The target is a sugar phosphate isomerase/epimerase from Lachnospiraceae.

Target sequence: MEIGCCVSAGNIEKLPGCGFDFVELPGRELFQMEPGPIAALRRRLDERGLRCRSLNAYCPDHIIMTGPGQNLDEARAYARKLAAYASELSVDQVGIGAPGSRRLPEGYDRALANRQMKEFLRYTADEFAAYDIYVSLEAVGECYCNYINRLEEAKDMVETVKHPFLRLVLDFYNMEQSGEADMDLKQYIPFAAHVHISDDEGGPDRRGFLKPDRYACHERRLHNLMEAGYDGTVSLEVDGPPDTQLCVRSCHFLKKVLDC

Starting minibinder: RRNLVIIDLGKYLIYASDKRNRIIFINSDGSYYIARMSEEDFEIIFDLIEDNLDSEEDVERFVDLLKELYKAGRAIIYYFKR

Here is the predicted structure of the unmutated complex.
């Protein structure tokens, strides 16, 4: 099992020697680059023995997944460009949280939102499937948005869309907020492409490296995940620049628990 | 970038991924299988896909082979209903 860390493209030089097998880069950040800088980023990763297996932070708020103003042509164009960049970096999967893009106004028709999300996910997965890249839906905590807050709801949407390249991200930080972090995960394993884990430093916009006083709960959850049959990737989804000591500490814990 | 081979048989669609040792097999009704296996077994399956999938009978034999690998504990296979 491979272990990674979320990091901005400008900070990848801080990760060699921390023990991570791969990096997870922000999709929004890659999308804004020109083709030359993408090729340069590929070389910077290669020179440091790092792989980019995953993307997080899929899109900016103006790419509407659900709610007023959805533009599927814009969503397709976004996915098409990002998929080409992801392919150049040898990415295996792209996670979609994007809470600002899915947030609904009060009273918004949920049947309409479901149809909008179904179309968005189908078209997005089509663009990434051309490059053998999974697109993975992530349920996000209610502190981030008001639509698809539970892993069960995300699974229902993936089952409704029925696209082979549409999978799930299991994020233990978000699952803790929905009361799902300690449940039986067996039914989710066929859909699970990627796992996120973190703690925080006082709130959801300050997700951070794993704290020693929470190791027991993280260990229990990771053992439960493995016992359910998960064999995919796990990454730390953290905010801010990496701290070498915290990177090494969290990576060491994860490798010990996951026996890798 | 690893090789992705897409085989469109009209009624069926196959995605074969060398980098993942993975087959996706999509039925005409939209149901599909995702199958993962060893590199050695994938190479055998991939050769069969490239050389021999011309008829519905060939497709049935291919699906039976995947099921036999599953029964032998040599493949992980998930089935997704329409």
């Amino acid at each position: 099992m491979e272990i990674g860390c979320c990091v901005s493209a400008g900070n990848i030089e801080k990760l060699p020697g921390c023990g991570f097998d791969f990096v997870e880069l922000p999709g929004r950040e890659l999308f804004q680059m020109e083709p030359g800088p993408i090729a340069a980023l590929r070389r910077r990763l290669d020179e440091r023995g790092l792989r980019c297996r995953s993307l997080n932070a899929y899109c900016p708020d103006h790419i509407i997944m659900t709610g007023p103003g959805q533009n599927l042509d814009e969503a397709r164009a976004y996915a098409r460009k990002l998929a080409a960049y992801a392919s150049e970096l040898s990415v295996d999967q792209v996670g979609i949280g994007a809470p600002g893009s899915r947030r609904l106004p009060e009273g918004y028709d949920r049947a309409l939102a479901n149809r909008q999300m179904k179309e968005f996910l189908r078209y997005t997965a089509d663009e990434f499937a051309a490059y053998d890249i999974y697109v993975s839906l992530e349920a996000v905590g209610e502190c981030y948005c008001n639509y698809i807050n539970r892993l069960e709801e995300a699974k229902d949407m993936v089952e409704t869309v029925k696209h082979p390249f549409l999978r799930l991200v299991l994020d233990f930080y978000n699952m803790e907020q929905s009361g799902e972090a300690d449940m039986d995960l067996k039914q989710y394993i066929p859909f699970a492409a990627h796992v996120h884990i973190s703690d925080d430093e006082g709130g959801p916009d300050r997700r951070g490296f794993l704290k020693p006083d929470r190791y027991a709960c993280h260990e229990r959850r990771l053992h439960n995940l493995m016992e359910a049959g998960y064999d995919g990737t796990v990454s730390l989804e953290v905010d801010g620049p990496p701290d070498t000591q915290l990177c090494v500490r969290s990576c060491h814990f994860l490798k010990k628990v996951l026996d890798c | 970038r690893r090789n992705l081979v897409i085989i469109d048989l009209g009624k069926y669609l196959i995605y074969a991924s060398d980098k993942r040792n993975r087959i996706i097999f999509i039925n005409s009704d939209g149901s599909y299988y995702i199958a993962r296996m060893s590199e050695e077994d994938f190479e055998i399956i991939f050769d069969l896909i490239e050389d021999n999938l011309d008829s519905e009978e060939d497709v049935e034999r291919f699906v039976d082979l995947l099921k036999e690998l599953y029964k032998a504990g040599r493949a992980i296979i998930y089935y997704f209903k329409r």

All structures and binding effects here are computed predictions, not measurements.

Problem: We can only afford candidates predicted to bind better. Does changing the binder's arginine 22 to tyrosine, tyrosine 32 to leucine and arginine 36 to lysine qualify?

Solution: It doesn't; predicted binding drops sharply, and no reliable pose emerges. In the baseline, our starting design, these strand residues all make polar contacts. Arg22 forms a salt bridge with target Asp132 and hydrogen-bonds to Tyr134. Tyr32 rests on target Pro164 and hydrogen-bonds to Arg167, while Arg36 pairs with target Asp231. Removing the charge at 22 and the hydroxyl at 32 plausibly hurts.

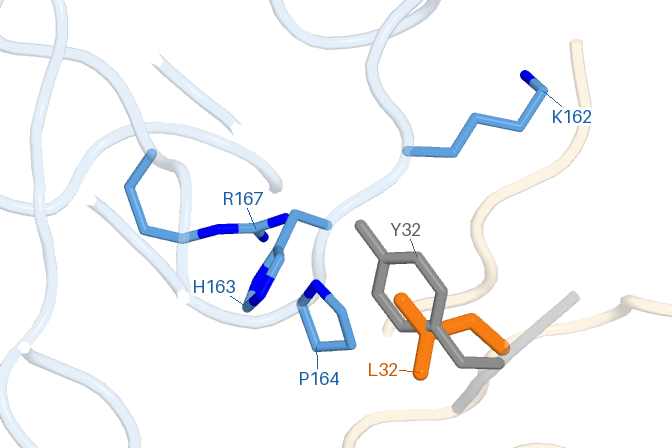
Tyrosine 32 to leucine, overlaid on the baseline pose near Pro164 and Arg167, with the old side chain gray, the new orange and target residues blue. These views use one predicted model apiece and draw its polar contacts as dashes; the text follows the consensus of the predictions, so the two can differ.

Problem: If we change tyrosine 15 to glycine, serine 17 to asparagine and isoleucine 76 to threonine, do we lose predicted affinity?

Solution: Yes, heavily, and the model cannot place the binder with confidence. All three sit on strands. In the baseline, Tyr15 lies against target Phe165, Ser17 hydrogen-bonds to Asp132, and Ile76 only grazes Asp231. Glycine removes the ring and favors strands poorly, making it a likely suspect.

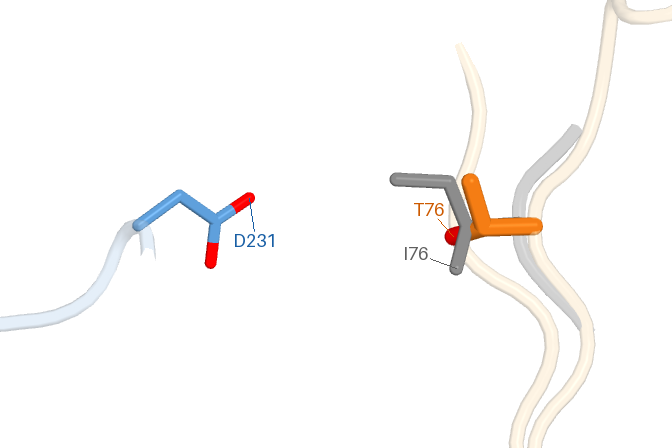
Isoleucine 76 to threonine, overlaid on the baseline pose beside target Asp231.

Problem: Is changing tyrosine 15 to leucine and tyrosine 32 to valine harmful or helpful to the predicted complex?

Solution: Very harmful; the pose is again uncertain. Both replacements are hydrophobic, but neither offers a flat ring for the target's Phe165 or Pro164, and valine cannot hydrogen-bond to Arg167. Greasiness alone seems insufficient.

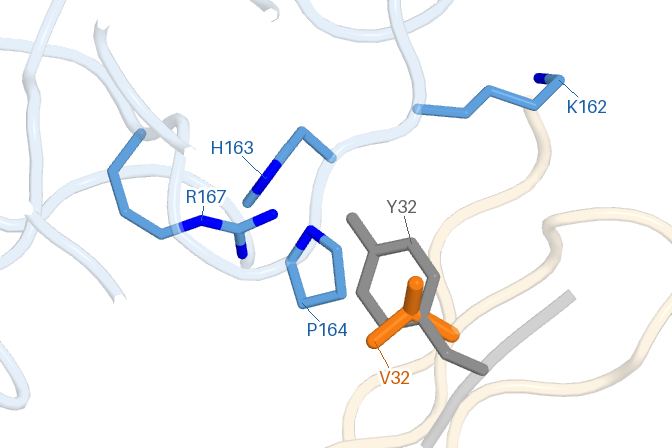
Tyrosine 32 to valine, overlaid on the baseline pose near target Pro164 and Arg167.

Problem: How should a candidate with lysine 19 to glycine and phenylalanine 80 to isoleucine rank against the baseline in predicted binding?

Solution: Far below it, without a dependable pose. Lys19, in a loop, forms a salt bridge with target Asp92, and Phe80, on the last strand, covers target Pro190 and Phe191. Losing either the charge or the ring could be responsible.

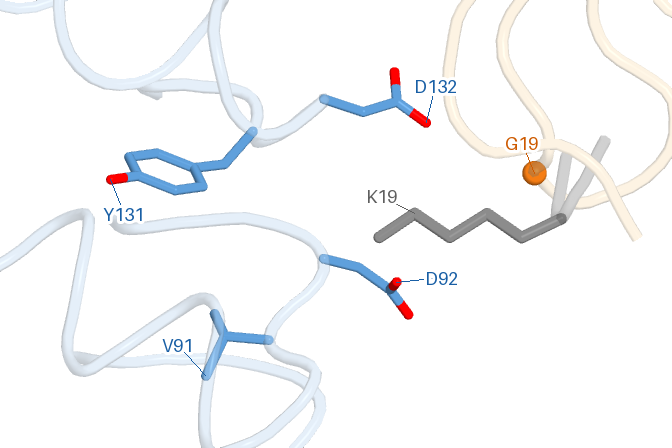
Lysine 19 to glycine, overlaid on the baseline pose near target Asp92 and Asp132.

Problem: Rate lysine 19 to arginine with glycine 30 to arginine: helps, hurts or neutral?

Solution: It helps predicted binding, and this candidate becomes the baseline. Arg19 keeps the bridge to target Asp92, adds one to Asp132, and hydrogen-bonds to the backbone of Val91 and Asp132. Arginine's broad, charged tip can serve several oxygens at once, which probably suits this acidic patch. Strand position 30, previously without a steady contact, now hydrogen-bonds to the backbone of target Val161, though it approaches the like-charged Arg122. Either change may supply the gain.

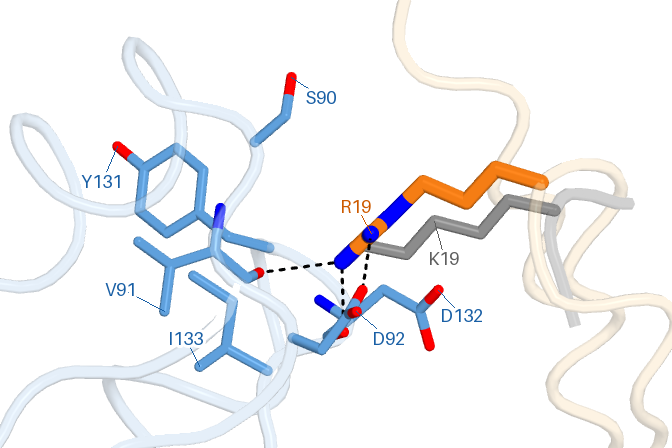
Lysine 19 to arginine among target Val91, Asp92 and Asp132.

Problem: What happens to predicted affinity with leucine 4 to phenylalanine, aspartate 18 to arginine and lysine 81 to glycine?

Solution: It rises, and we carry all three changes into the baseline. On the first strand, Leu4 touches only target Asp132, whereas Phe4 also reaches the rings of Tyr131 and Phe165. Binder Tyr32 gains contact with target Lys162 and His163. In the loops, position 18 has no steady partner before or after, and position 81 still just brushes target Lys162. Aromatic packing is the most visible explanation, although the altered charges may contribute.

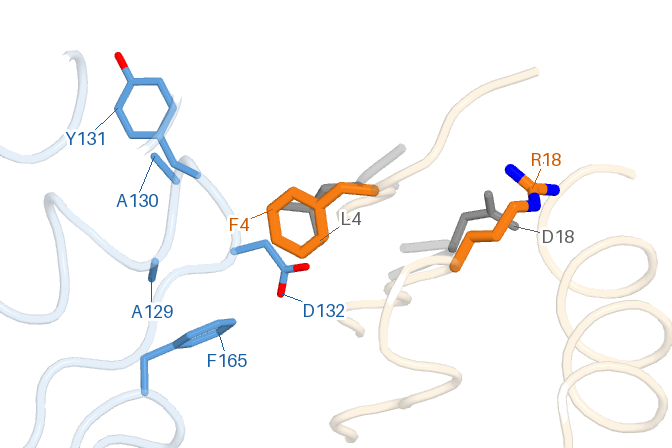
Leucine 4 to phenylalanine and aspartate 18 to arginine, with target Tyr131, Asp132 and Phe165.

Problem: Only a predicted improvement earns a place in our budget. Does tyrosine 32 to tryptophan with tyrosine 78 to glutamine earn one?

Solution: No; predicted binding falls a long way. Trp32 still lies along target Lys162, His163 and Pro164, but the hydrogen bond to Arg167 disappears. On the last strand, Tyr78 rests on target Pro190, which Gln78 scarcely reaches. Binder Phe4 also loses Phe165, and Arg30 loses Val161. A bigger ring at 32 apparently cannot make up for these losses.

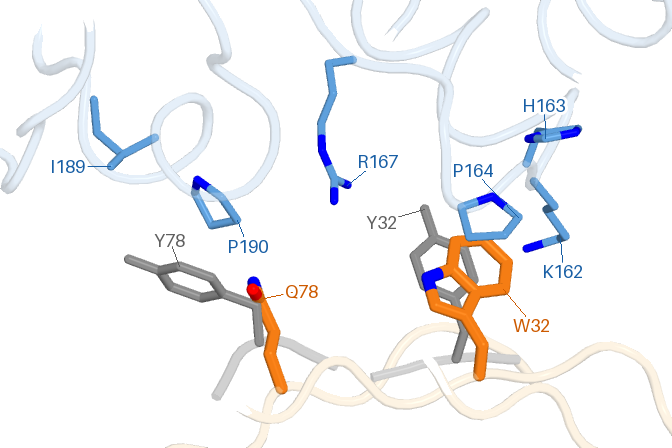
Tyrosine 32 to tryptophan and tyrosine 78 to glutamine, with target Pro164, Arg167 and Pro190.

Problem: Do we give up predicted affinity by changing arginine 2 to valine and arginine 36 to lysine?

Solution: No, it stays about level, and we keep the existing baseline. Loop position 2 has no steady target contact either way. Lys36 only skims target Asp231, where Arg36 makes a salt bridge. That bridge seems dispensable, suggesting that the first candidate's trouble lies at 22 or 32.

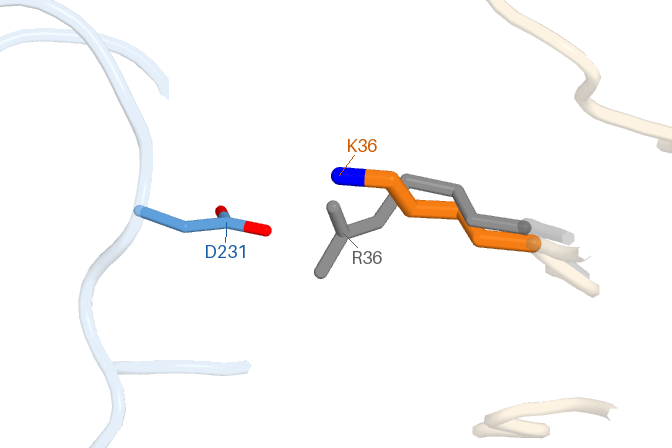
Arginine 36 to lysine beside target Asp231.

Problem: Does the modelled complex benefit or suffer from phenylalanine 4 to aspartate, arginine 22 to glutamate and arginine 36 to phenylalanine?

Solution: It suffers badly, leaving no trustworthy pose. The changes remove Phe4's aromatic packing and the charges that pair with target Asp132 and Asp231. They also put acids at two positions that contact Asp132, so repulsion is a reasonable inference.

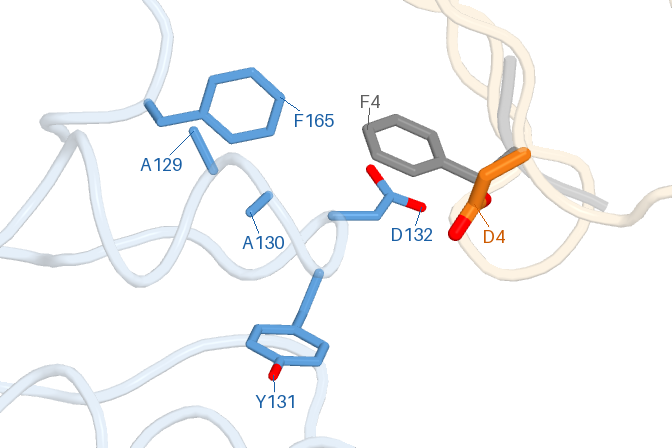
Phenylalanine 4 to aspartate, overlaid on the baseline pose near target Tyr131, Asp132 and Phe165.

Problem: Where does predicted binding rank against the baseline with arginine 20 to lysine, tyrosine 32 to phenylalanine and tyrosine 78 to methionine?

Solution: Below it. In the loop, Lys20 preserves arginine's salt bridge to target Asp132 and its backbone hydrogen bonds to Asp92 and Asp132. Met78 still covers target Pro190, and Phe32 keeps its packing but lacks the hydroxyl for Arg167. Binder Arg22 gains contact with Phe165, while Arg19 and Arg30 lose backbone bonds to Asp132 and Val161, respectively. The missing hydrogen bonds may explain the decline.

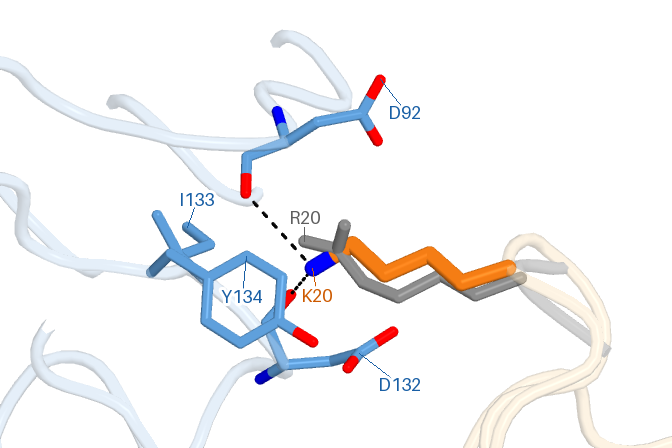
Arginine 20 to lysine near target Asp92, Asp132 and Tyr134.

Problem: Give a verdict on tyrosine 15 to valine, arginine 22 to aspartate and isoleucine 34 to tyrosine: helps, hurts or neutral?

Solution: It hurts predicted binding greatly, and no convincing pose remains. We remove a ring from beside target Phe165 and swap a partner of Asp132 for a like charge. Strand residue Ile34 only lightly touches target Tyr134, Pro164 and Arg167, so tyrosine's effect there is unclear.

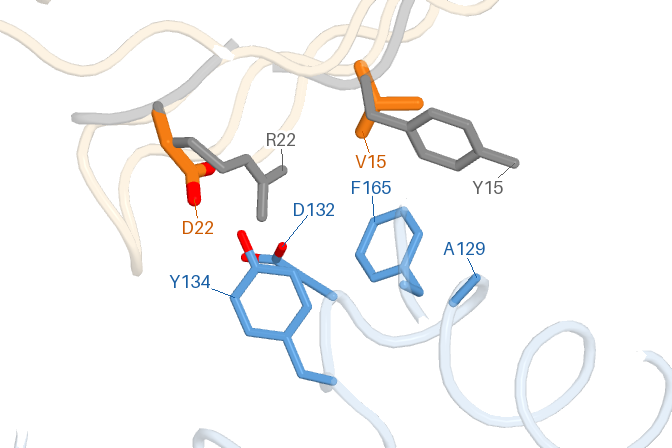
Tyrosine 15 to valine and arginine 22 to aspartate, overlaid on the baseline pose near target Asp132 and Phe165.

Problem: How does predicted affinity respond to asparagine 3 to methionine and aspartate 8 to arginine?

Solution: It falls steeply. Neither loop position 3 nor strand position 8 steadily touches the target, before or after. Elsewhere, binder Phe4 loses target Tyr131, Arg19 its bond to Val91, and Arg20 its packing on Asp92. Meanwhile, binder Ile6 gains Phe165, and Tyr15 gains Asp132 and Pro164. These mixed shifts do not readily explain so large a drop.

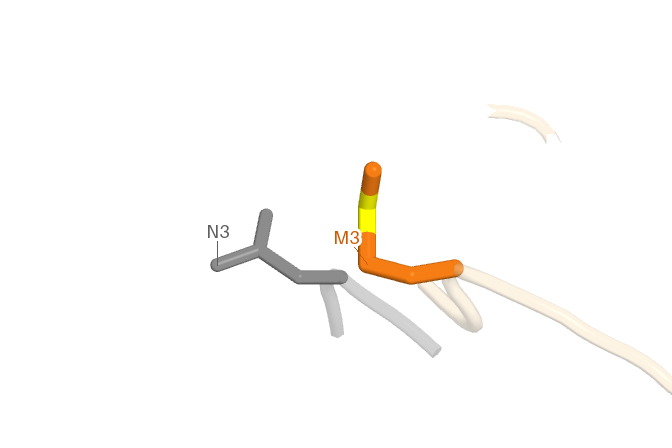
Asparagine 3 to methionine, with no target residue near enough to draw.

Problem: If we pay only for predicted gains, does arginine 20 to asparagine, arginine 22 to methionine and isoleucine 26 to leucine make the cut?

Solution: It doesn't; predicted binding plunges, and the pose is unresolved. Both arginines form salt bridges with target Asp132 in the baseline, which neutral replacements cannot do. That probably matters more than reshaping strand residue Ile26 against target Pro164.

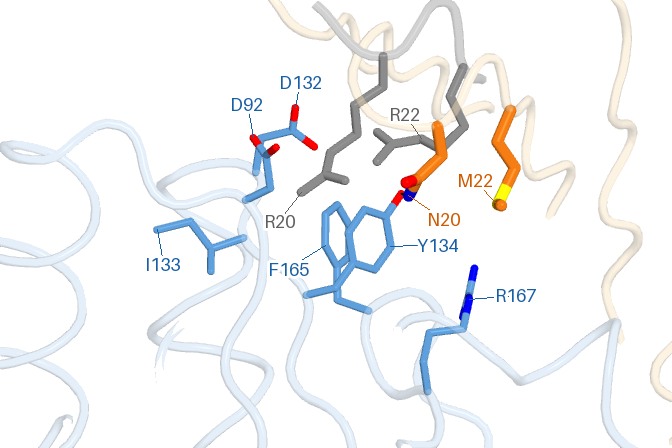
Arginine 20 to asparagine and arginine 22 to methionine, near target Asp92, Asp132 and Tyr134.

Problem: Do isoleucine 24 to valine, isoleucine 26 to glutamine and phenylalanine 80 to tryptophan cost us predicted affinity?

Solution: Yes, a great deal. On the third strand, the shorter Val24 keeps target Pro164 but loses Phe165, and polar Gln26 leaves Pro164. Trp80 retains Pro190 and Phe191. Binder Tyr32 loses its bond to Arg167, Arg36 its bridge to Asp231, and Arg20 its packing on Asp92, while Arg22 nears the like-charged Arg167. Thinner hydrophobic packing may unsettle the interface, as might tryptophan's bulk.

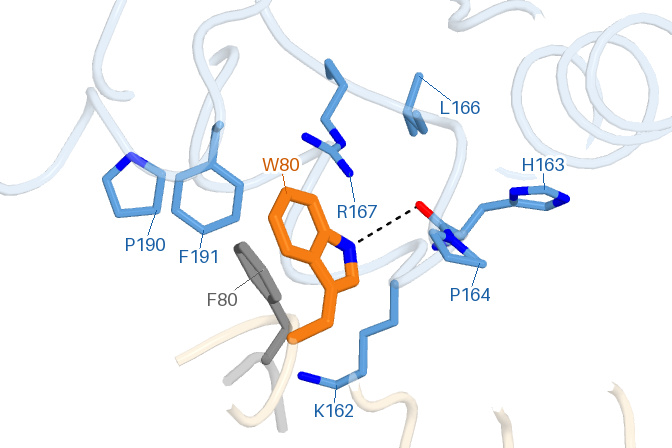
Phenylalanine 80 to tryptophan near target Pro190 and Phe191.

The best design overall is the sixth candidate, which combines Phe4, Arg18, Arg19, Arg30 and Gly81. It has a confidently modelled interface and is predicted to bind better than the start.

Final sequence: RRNFVIIDLGKYLIYASRRRNRIIFINSDRSYYIARMSEEDFEIIFDLIEDNLDSEEDVERFVDLLKELYKAGRAIIYYFGR

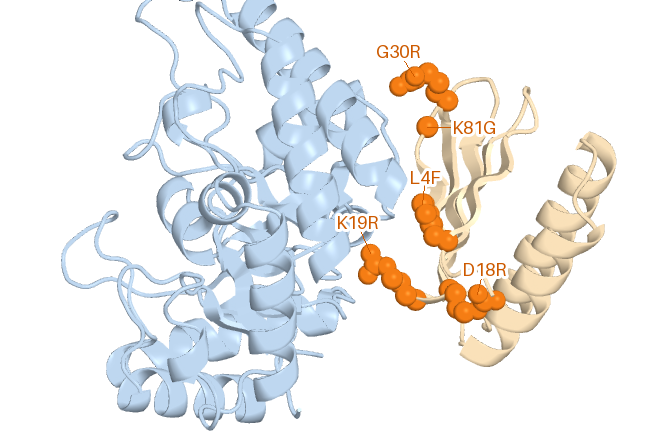
The final complex, with the target pale blue, the binder pale orange and side chains that differ from the start as orange spheres.

What does this target want? Since changes always come in groups, each position's role is an inference. The predictions favor positive, hydrogen-bonding side chains around target Asp92 and Asp132: arginines at binder positions 19, 20 and 22, supported by Ser17. For the target's Tyr131, Pro164 and Phe165, they favor a hydrophobic face of binder Phe4, Tyr15, Ile24 and Ile26. Binder Tyr32 offers both a ring for Pro164 and a hydroxyl for Arg167, while Tyr78 and Phe80 cover the target's Pro190 and Phe191 patch. Binder Arg30 adds a backbone bond, and Arg36's salt bridge appears optional.

The predictions disfavor acids facing Asp132, removing charge from positions 19, 20 or 22, shrinking the rings, and putting polar groups in place of hydrophobic packing. Candidates with tryptophan at 32 or 80 also fare poorly, and even positions with no target contact cannot be assumed free to change.